The binder, an antibody Fv, covered a patch of strands and adjoining loops on Rof, a transcriptional antiterminator from Gammaproteobacteria.

Target sequence: MTSDYTPISCELYSEYELAIMRGRTLKVRWKDRYGMDRVETLRPTDLRTRRHAEFMIARNQLGQRRVLRLDRIVETQERGEA

Starting design: VH: QVQLQESGPGLVKPSETLSLTCTVSGFITRYDYFHWVRQAPGKGLEWLGVINYSGNTVYNTPFTSRLTISVDTSKNQFSLKLSSVTAADTAVYYCARGEDDYLLHWGQGTLVTVSS VL: EIVLTQSPDFQSVTPKEKVTITCRASQSVEDLLHWYQQKPDQSPKLLIKHASTLASGIPSRFSGSGSGTDFTLTINSLEAEDAATYYCQQAESVPDTFGQGTKLEIK

The two are predicted to dock like this:
Amino acid sequence: MTSDYTPISCELYSEYELAIMRGRTLKVRWKDRYGMDRVETLRPTDLRTRRHAEFMIARNQLGQRRVLRLDRIVETQERGEA
Amino acid sequence: QVQLQESGPGLVKPSETLSLTCTVSGFITRYDYFHWVRQAPGKGLEWLGVINYSGNTVYNTPFTSRLTISVDTSKNQFSLKLSSVTAADTAVYYCARGEDDYLLHWGQGTLVTVSS
Amino acid sequence: EIVLTQSPDFQSVTPKEKVTITCRASQSVEDLLHWYQQKPDQSPKLLIKHASTLASGIPSRFSGSGSGTDFTLTINSLEAEDAATYYCQQAESVPDTFGQGTKLEIK
């Protein structure tokens, strides 16, 4: 089976871990599970690995859960502490 | 609270286009995903497709040539058109709102019968 | 496309008993598996999201478990109002798909 996941750099992964620890809020552009472009302000809460891919778990400004595949995150901009 | 209500003709002739509208109470926001799901009498649920606030759509494969889903944010409405219908398209049609990957709010459903 | 196969298709059940319904996915859906209840002549209603999280307003007698390919919906003390058809739905892969349904009737 061919995996289409491309791991992000260790440096970027560590930046996400730090954002979680510090309660940071990020403006995130990513491709969702439908392949649609999304831009939201998110508070990341966890990073998970599922078989062959890595994901960010986050909450948006409405408290809605978001699950983002790390290699589909296009850009992030730190907004501040949550 | 968010409420959804389907509307449209309950009877459609074969070969014509089935057209339905879902009216959403409150605002359609950029966080919303809106789905159409149908259920033939006595059968299970069949996902038809999804649209977001920006009008981007994804359709279930069997329907890609016949299905159009659209959104009108000024009216808080999204719509379904299914062309070239046959008796196999007789079903209760549901609109539903999802946040990400589950269907939280459902309309009451509307039966559309395809008959001569 | 991911096929979801529920078991059983139909079950006649007695109030107060424990009821277990299963859903098997043709490939892993991780925890992106949801359960819906549909009472006669009503719209589906979300019961369980993400395999095991109870939706708001759903009685605690309902629970879900599993991950990957094998999932279970449990009703720990069946009530008469639980007579309905239950559907699993996966959201890992487009298109979204539903299981064929499990109908519960009160004996």

All structures were modelled, and the effect of each mutation on binding was computed rather than measured. Binder residues carry a VH or VL prefix and are numbered sequentially along each chain; residues without a prefix belong to the target.

Following E to S at position 30 of VL, predicted binding was about the same as for the parent, the best design at the time. In CDR-L1, the glutamate had rested against target R50 without forming a salt bridge. Serine kept that contact and added a hydrogen bond, so the original charge had perhaps been poorly used.

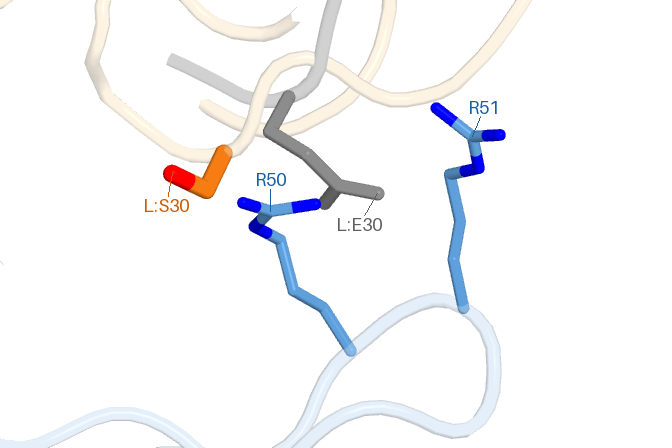
VL E to S at position 30 beside R50 and R51, with the old side chain gray, the new one orange and target residues blue. Each close-up shows one of several predicted models, with close polar atoms joined by dashes; the text follows the consensus of the predictions, so the two can differ.

For the variant with Y to E at position 33 of VH, predicted affinity fell. This CDR-H1 tyrosine had hydrogen-bonded to D32 and R38 and packed against both, as well as Y34. The mutant could not be placed reliably, leaving the loss of ring packing as a plausible but unconfirmed cause.

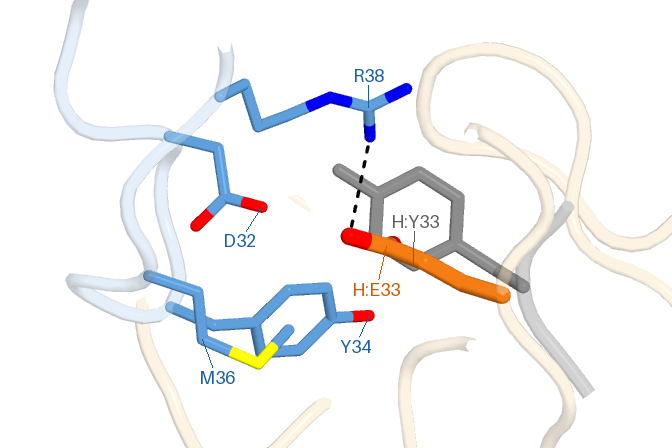
VH Y to E at position 33, with target D32, Y34, M36 and R38.

With R to S at position 30 of VH, the modelled hold on the target was essentially unchanged. The CDR-H1 arginine had hydrogen-bonded to the backbone of V39, whereas serine made no lasting contact. That bond apparently contributed little on balance.

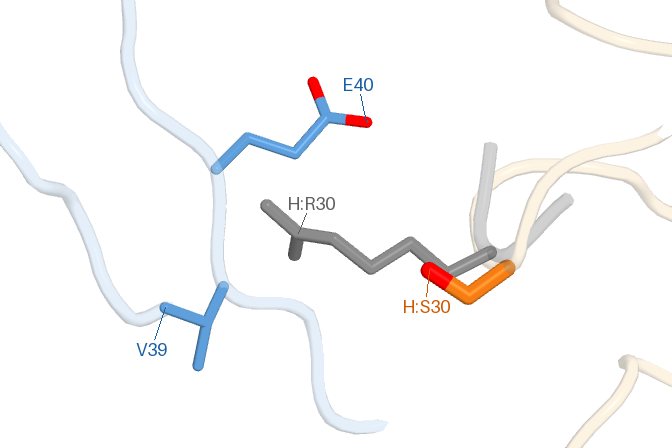
VH R to S at position 30, with target V39 and E40.

For E to H at position 99 of VH, computed binding was steady. Both residues at this CDR-H3 position lay against Q64 and used their backbone to hydrogen-bond to R66. Histidine added a hydrogen bond to Q64, while VH V58 lost its contact with M36.

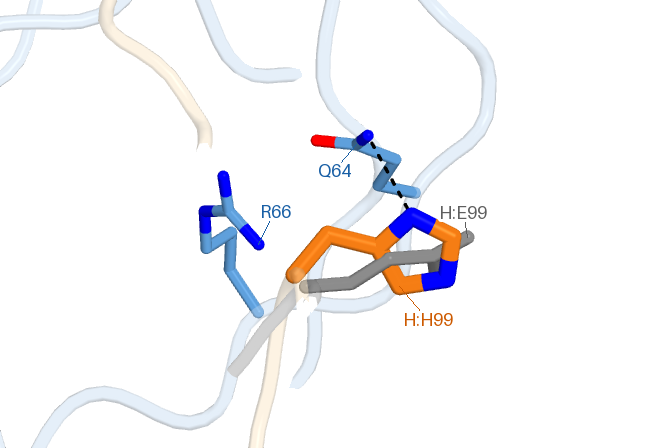
VH E to H at position 99, with target Q64 and R66.

The predicted outcome for E to D at position 30 of VL was a gain over the parent. Aspartate still lay against R50 but now formed salt bridges with both R48 and R50. Being one methylene shorter probably placed the same charge better between the arginines. This variant became the parent.

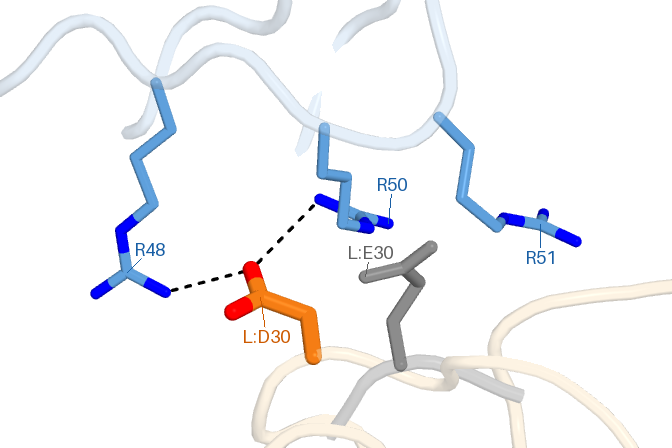
VL E to D at position 30, with target R48, R50 and R51.

Following S to G at position 93 of VL, computed binding was practically unaltered. The CDR-L3 serine had only grazed R33. Glycine made a backbone hydrogen bond to it, and VH Y33 picked up M36, but these contacts brought no clear benefit and serine stayed.

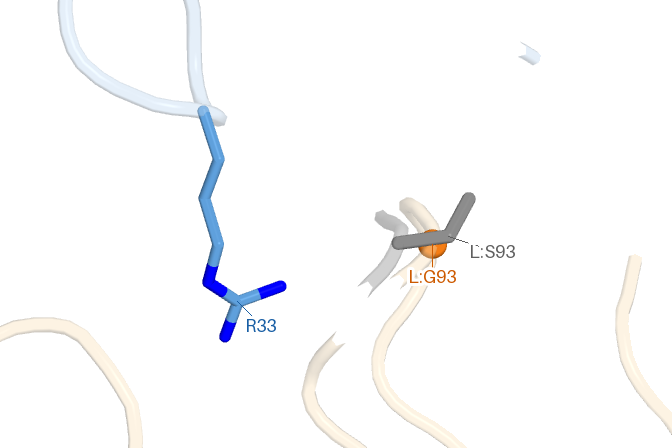
VL S to G at position 93, with target R33.

For the variant with E to D at position 99 of VH, predicted affinity rose. Packing against Q64 and a backbone hydrogen bond to R66 gave way to a salt bridge with R66. Nearby, VH Y33 gained packing with D32 and M36, and VH H35 with Y34. The shorter acid may have helped through both charge pairing and closer seating of VH, and it was carried forward.

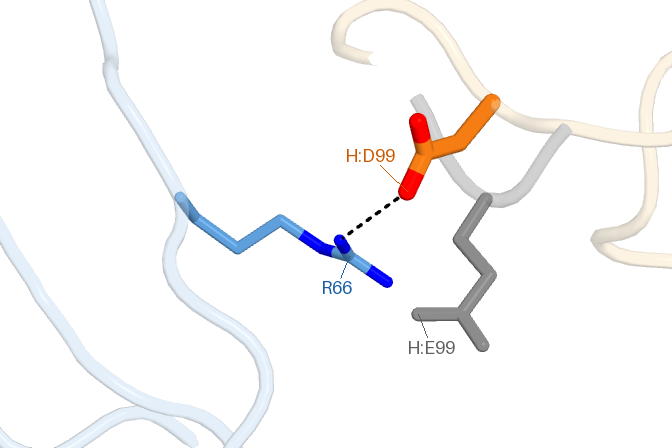
VH E to D at position 99, with target R66 and the old binder laid onto the new pose.

With D to S at position 96 of VL, the modelled hold loosened greatly. The CDR-L3 aspartate had formed a salt bridge with R33 and both hydrogen-bonded to and packed against Y34; serine kept none of this. Several other VL contacts went too, and a new salt bridge from VH D100 to R33 evidently did not compensate.

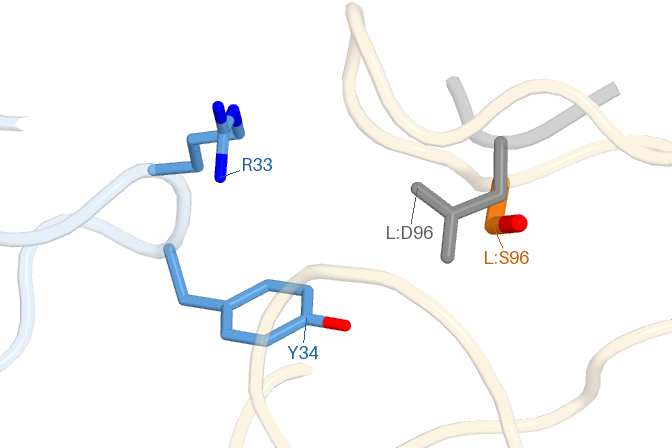
VL D to S at position 96, with target R33 and Y34.

For D to Y at position 101 of VH, predicted binding was lower. The CDR-H3 aspartate had only brushed R33 and R65, and tyrosine reached the backbone of V67 with a hydrogen bond. However, VL D30 lost R48, VL Q27 lost R51 and VH Y33 stopped packing against D32, suggesting that the bulky ring was accommodated at a cost elsewhere.

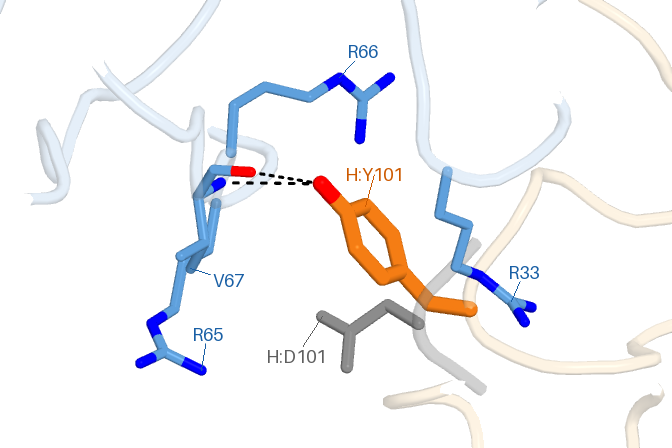
VH D to Y at position 101, with target R33, R65, R66 and V67.

The computed outcome for A to S at position 91 of VL was a loss. This CDR-L3 position kept its backbone hydrogen bond to R33, so its own contacts did not explain the result. VL S93 and VL V94 lost contacts with R33, and VL D30 its salt bridge to R50, possibly because the added hydroxyl disturbed the loop.

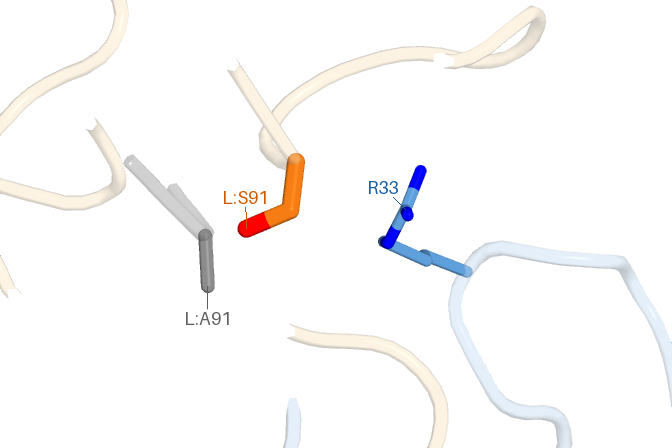
VL A to S at position 91, with target R33.

Following D to Y at position 96 of VL, predicted binding was sharply reduced. No dependable model of the complex emerged, so the new contacts were unknown. Since a small and a large neutral residue had both fared badly, the carboxylate that engaged R33 and Y34 was probably what mattered.

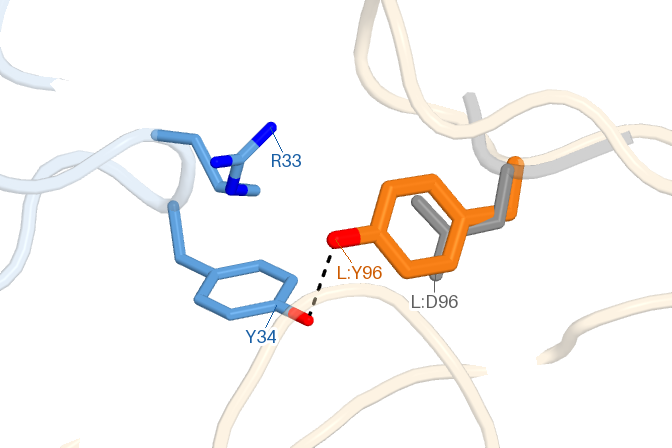
VL D to Y at position 96, with target R33 and Y34.

For the variant with L to E at position 32 of VL, expected affinity dropped. The CDR-L1 leucine had made a hydrophobic contact with V67, whereas glutamate formed a salt bridge with R33. VL D31 gained a bridge to R50, but VL D30 lost R48, VL Q27 lost R51 and VL H50 no longer packed against R65. The new charge pairs seemed not to repay what they displaced.

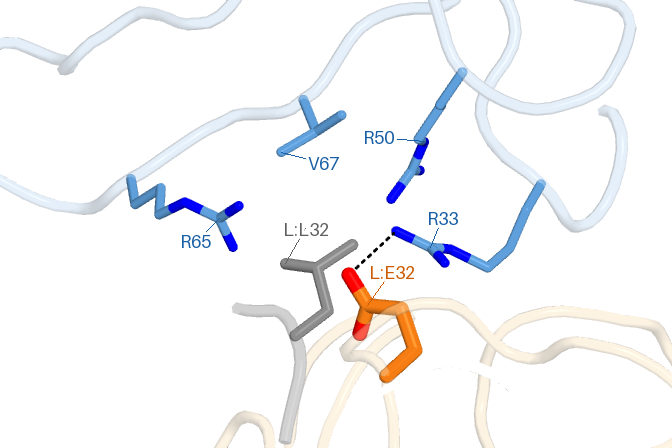
VL L to E at position 32, with target R33, R50, R65 and V67.

With S to E at position 93 of VL, the modelled hold tightened. In this parent, serine had made a backbone hydrogen bond to R33. Glutamate instead formed a salt bridge with R51, which apparently outweighed losing that bond and the contact between VL V94 and R33. The mutation was kept.

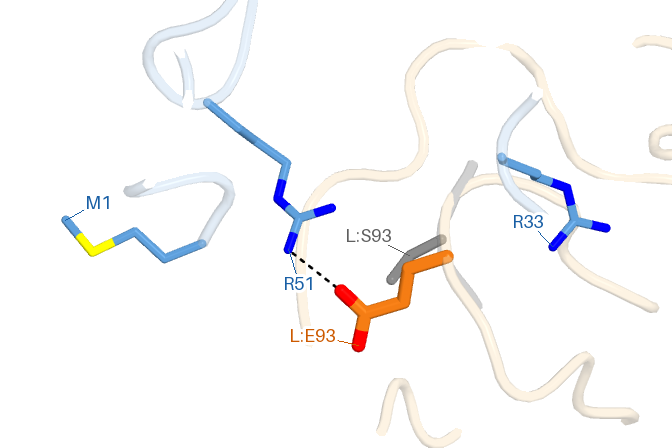
VL S to E at position 93, with target M1, R33 and R51.

For Y to F at position 33 of VH, predicted binding held steady. Removing the hydroxyl cost the hydrogen bonds to D32 and R38, but the ring still lay against Y34, M36 and R38. Among other shifts, VH D100 gained a salt bridge to R38. Together with the glutamate trial here, this suggested that the ring mattered more than its hydroxyl. The parent retained tyrosine.

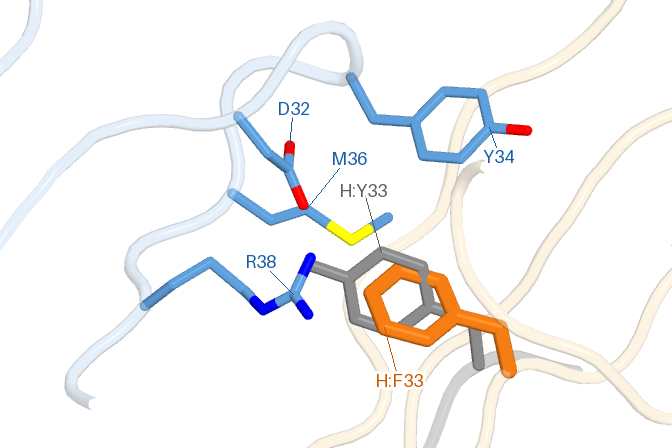
VH Y to F at position 33, with target D32, Y34, M36 and R38.

The computed outcome for V to I at position 50 of VH was a wash, and valine stayed. The larger CDR-H2 side chain touched M36 as well as Y34, and VL V94 regained R33. These gains may have been offset as VH H35 lost Y34 and VH Y31 lost a backbone hydrogen bond to R38.

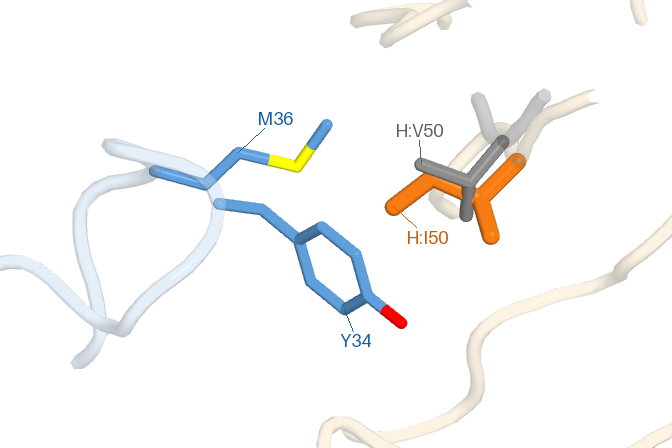
VH V to I at position 50, with target Y34 and M36.

Following E to K at position 93 of VL, predicted binding was greatly reduced. The salt bridge to R51 vanished, lysine found no stable partner, and the binder shifted on the target. VH gained some contacts, but the bridges from VL D30 to R48 and VL E92 to R50 broke. Repulsion from the arginine cluster was the likely cause.

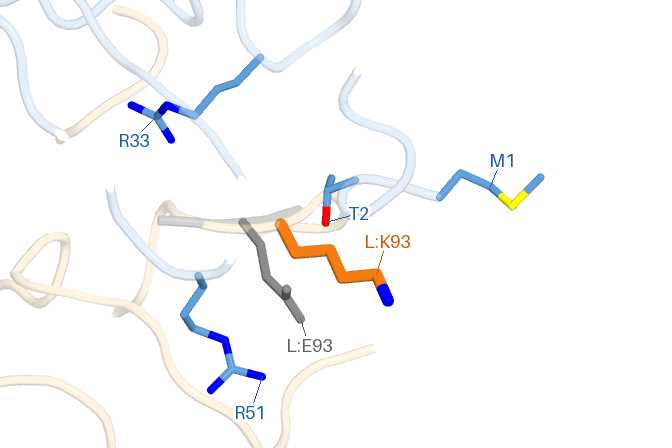
VL E to K at position 93, with target M1, T2, R33 and R51.

For the variant with G to Q at position 98 of VH, predicted affinity rose, and the mutation was kept. Glycine at this CDR-H3 position had made no consistent contact and glutamine only skimmed Y34, so direct contacts did not explain the gain. The effect may have come through CDR-H1, where VH Y31 gained Q61 and L62 and VH R30 took over its backbone hydrogen bond to R38, although VH Y33 lost some contact with D32 and R38.

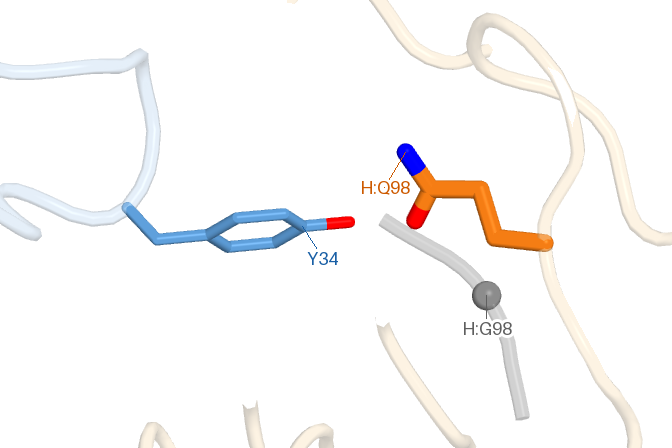
VH G to Q at position 98, with target Y34.

That variant was the best overall, and its predicted binding was far better than that of the start, with a confidently modelled interface. It combined G to Q at position 98 and E to D at position 99 of VH with E to D at position 30 and S to E at position 93 of VL.

Final design: VH: QVQLQESGPGLVKPSETLSLTCTVSGFITRYDYFHWVRQAPGKGLEWLGVINYSGNTVYNTPFTSRLTISVDTSKNQFSLKLSSVTAADTAVYYCARQDDDYLLHWGQGTLVTVSS VL: EIVLTQSPDFQSVTPKEKVTITCRASQSVDDLLHWYQQKPDQSPKLLIKHASTLASGIPSRFSGSGSGTDFTLTINSLEAEDAATYYCQQAEEVPDTFGQGTKLEIK

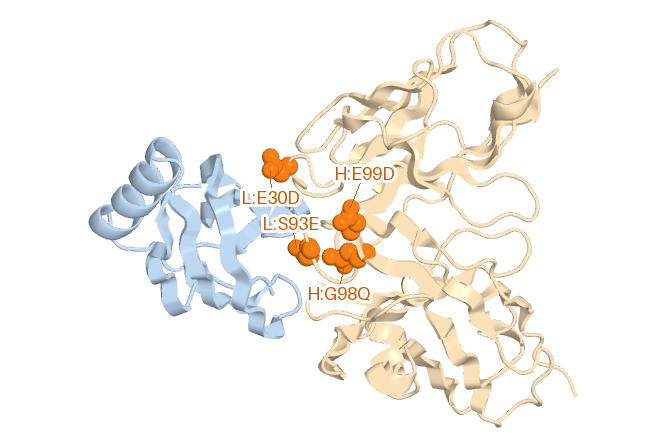
The final complex, with the target pale blue, the binder pale orange and side chains that differ from the start as orange spheres.

Against this target, the predictions favored well-placed acids facing the arginines. These were aspartate at VL 96 for R33 and Y34, aspartate at VL 30 for R48 and R50, and glutamate at VL 93 for R51, with VL D31 and VL E92 adding salt bridges in the final model. Aspartate was also preferred at VH 99, although it ended up hydrogen-bonded to Q64 rather than paired with R66. Around Y34 and M36, the predictions favored an aromatic ring at VH 33 and accepted valine or isoleucine at VH 50, while glutamine outranked glycine at VH 98.

The predictions weighed most heavily against replacing the acid at VL 96 or putting a positive charge at VL 93. They also disfavored tyrosine at VH 101 and serine at VL 91. Negative charge was not useful everywhere: glutamate lowered predicted binding when it replaced a packing residue at VH 33 or VL 32.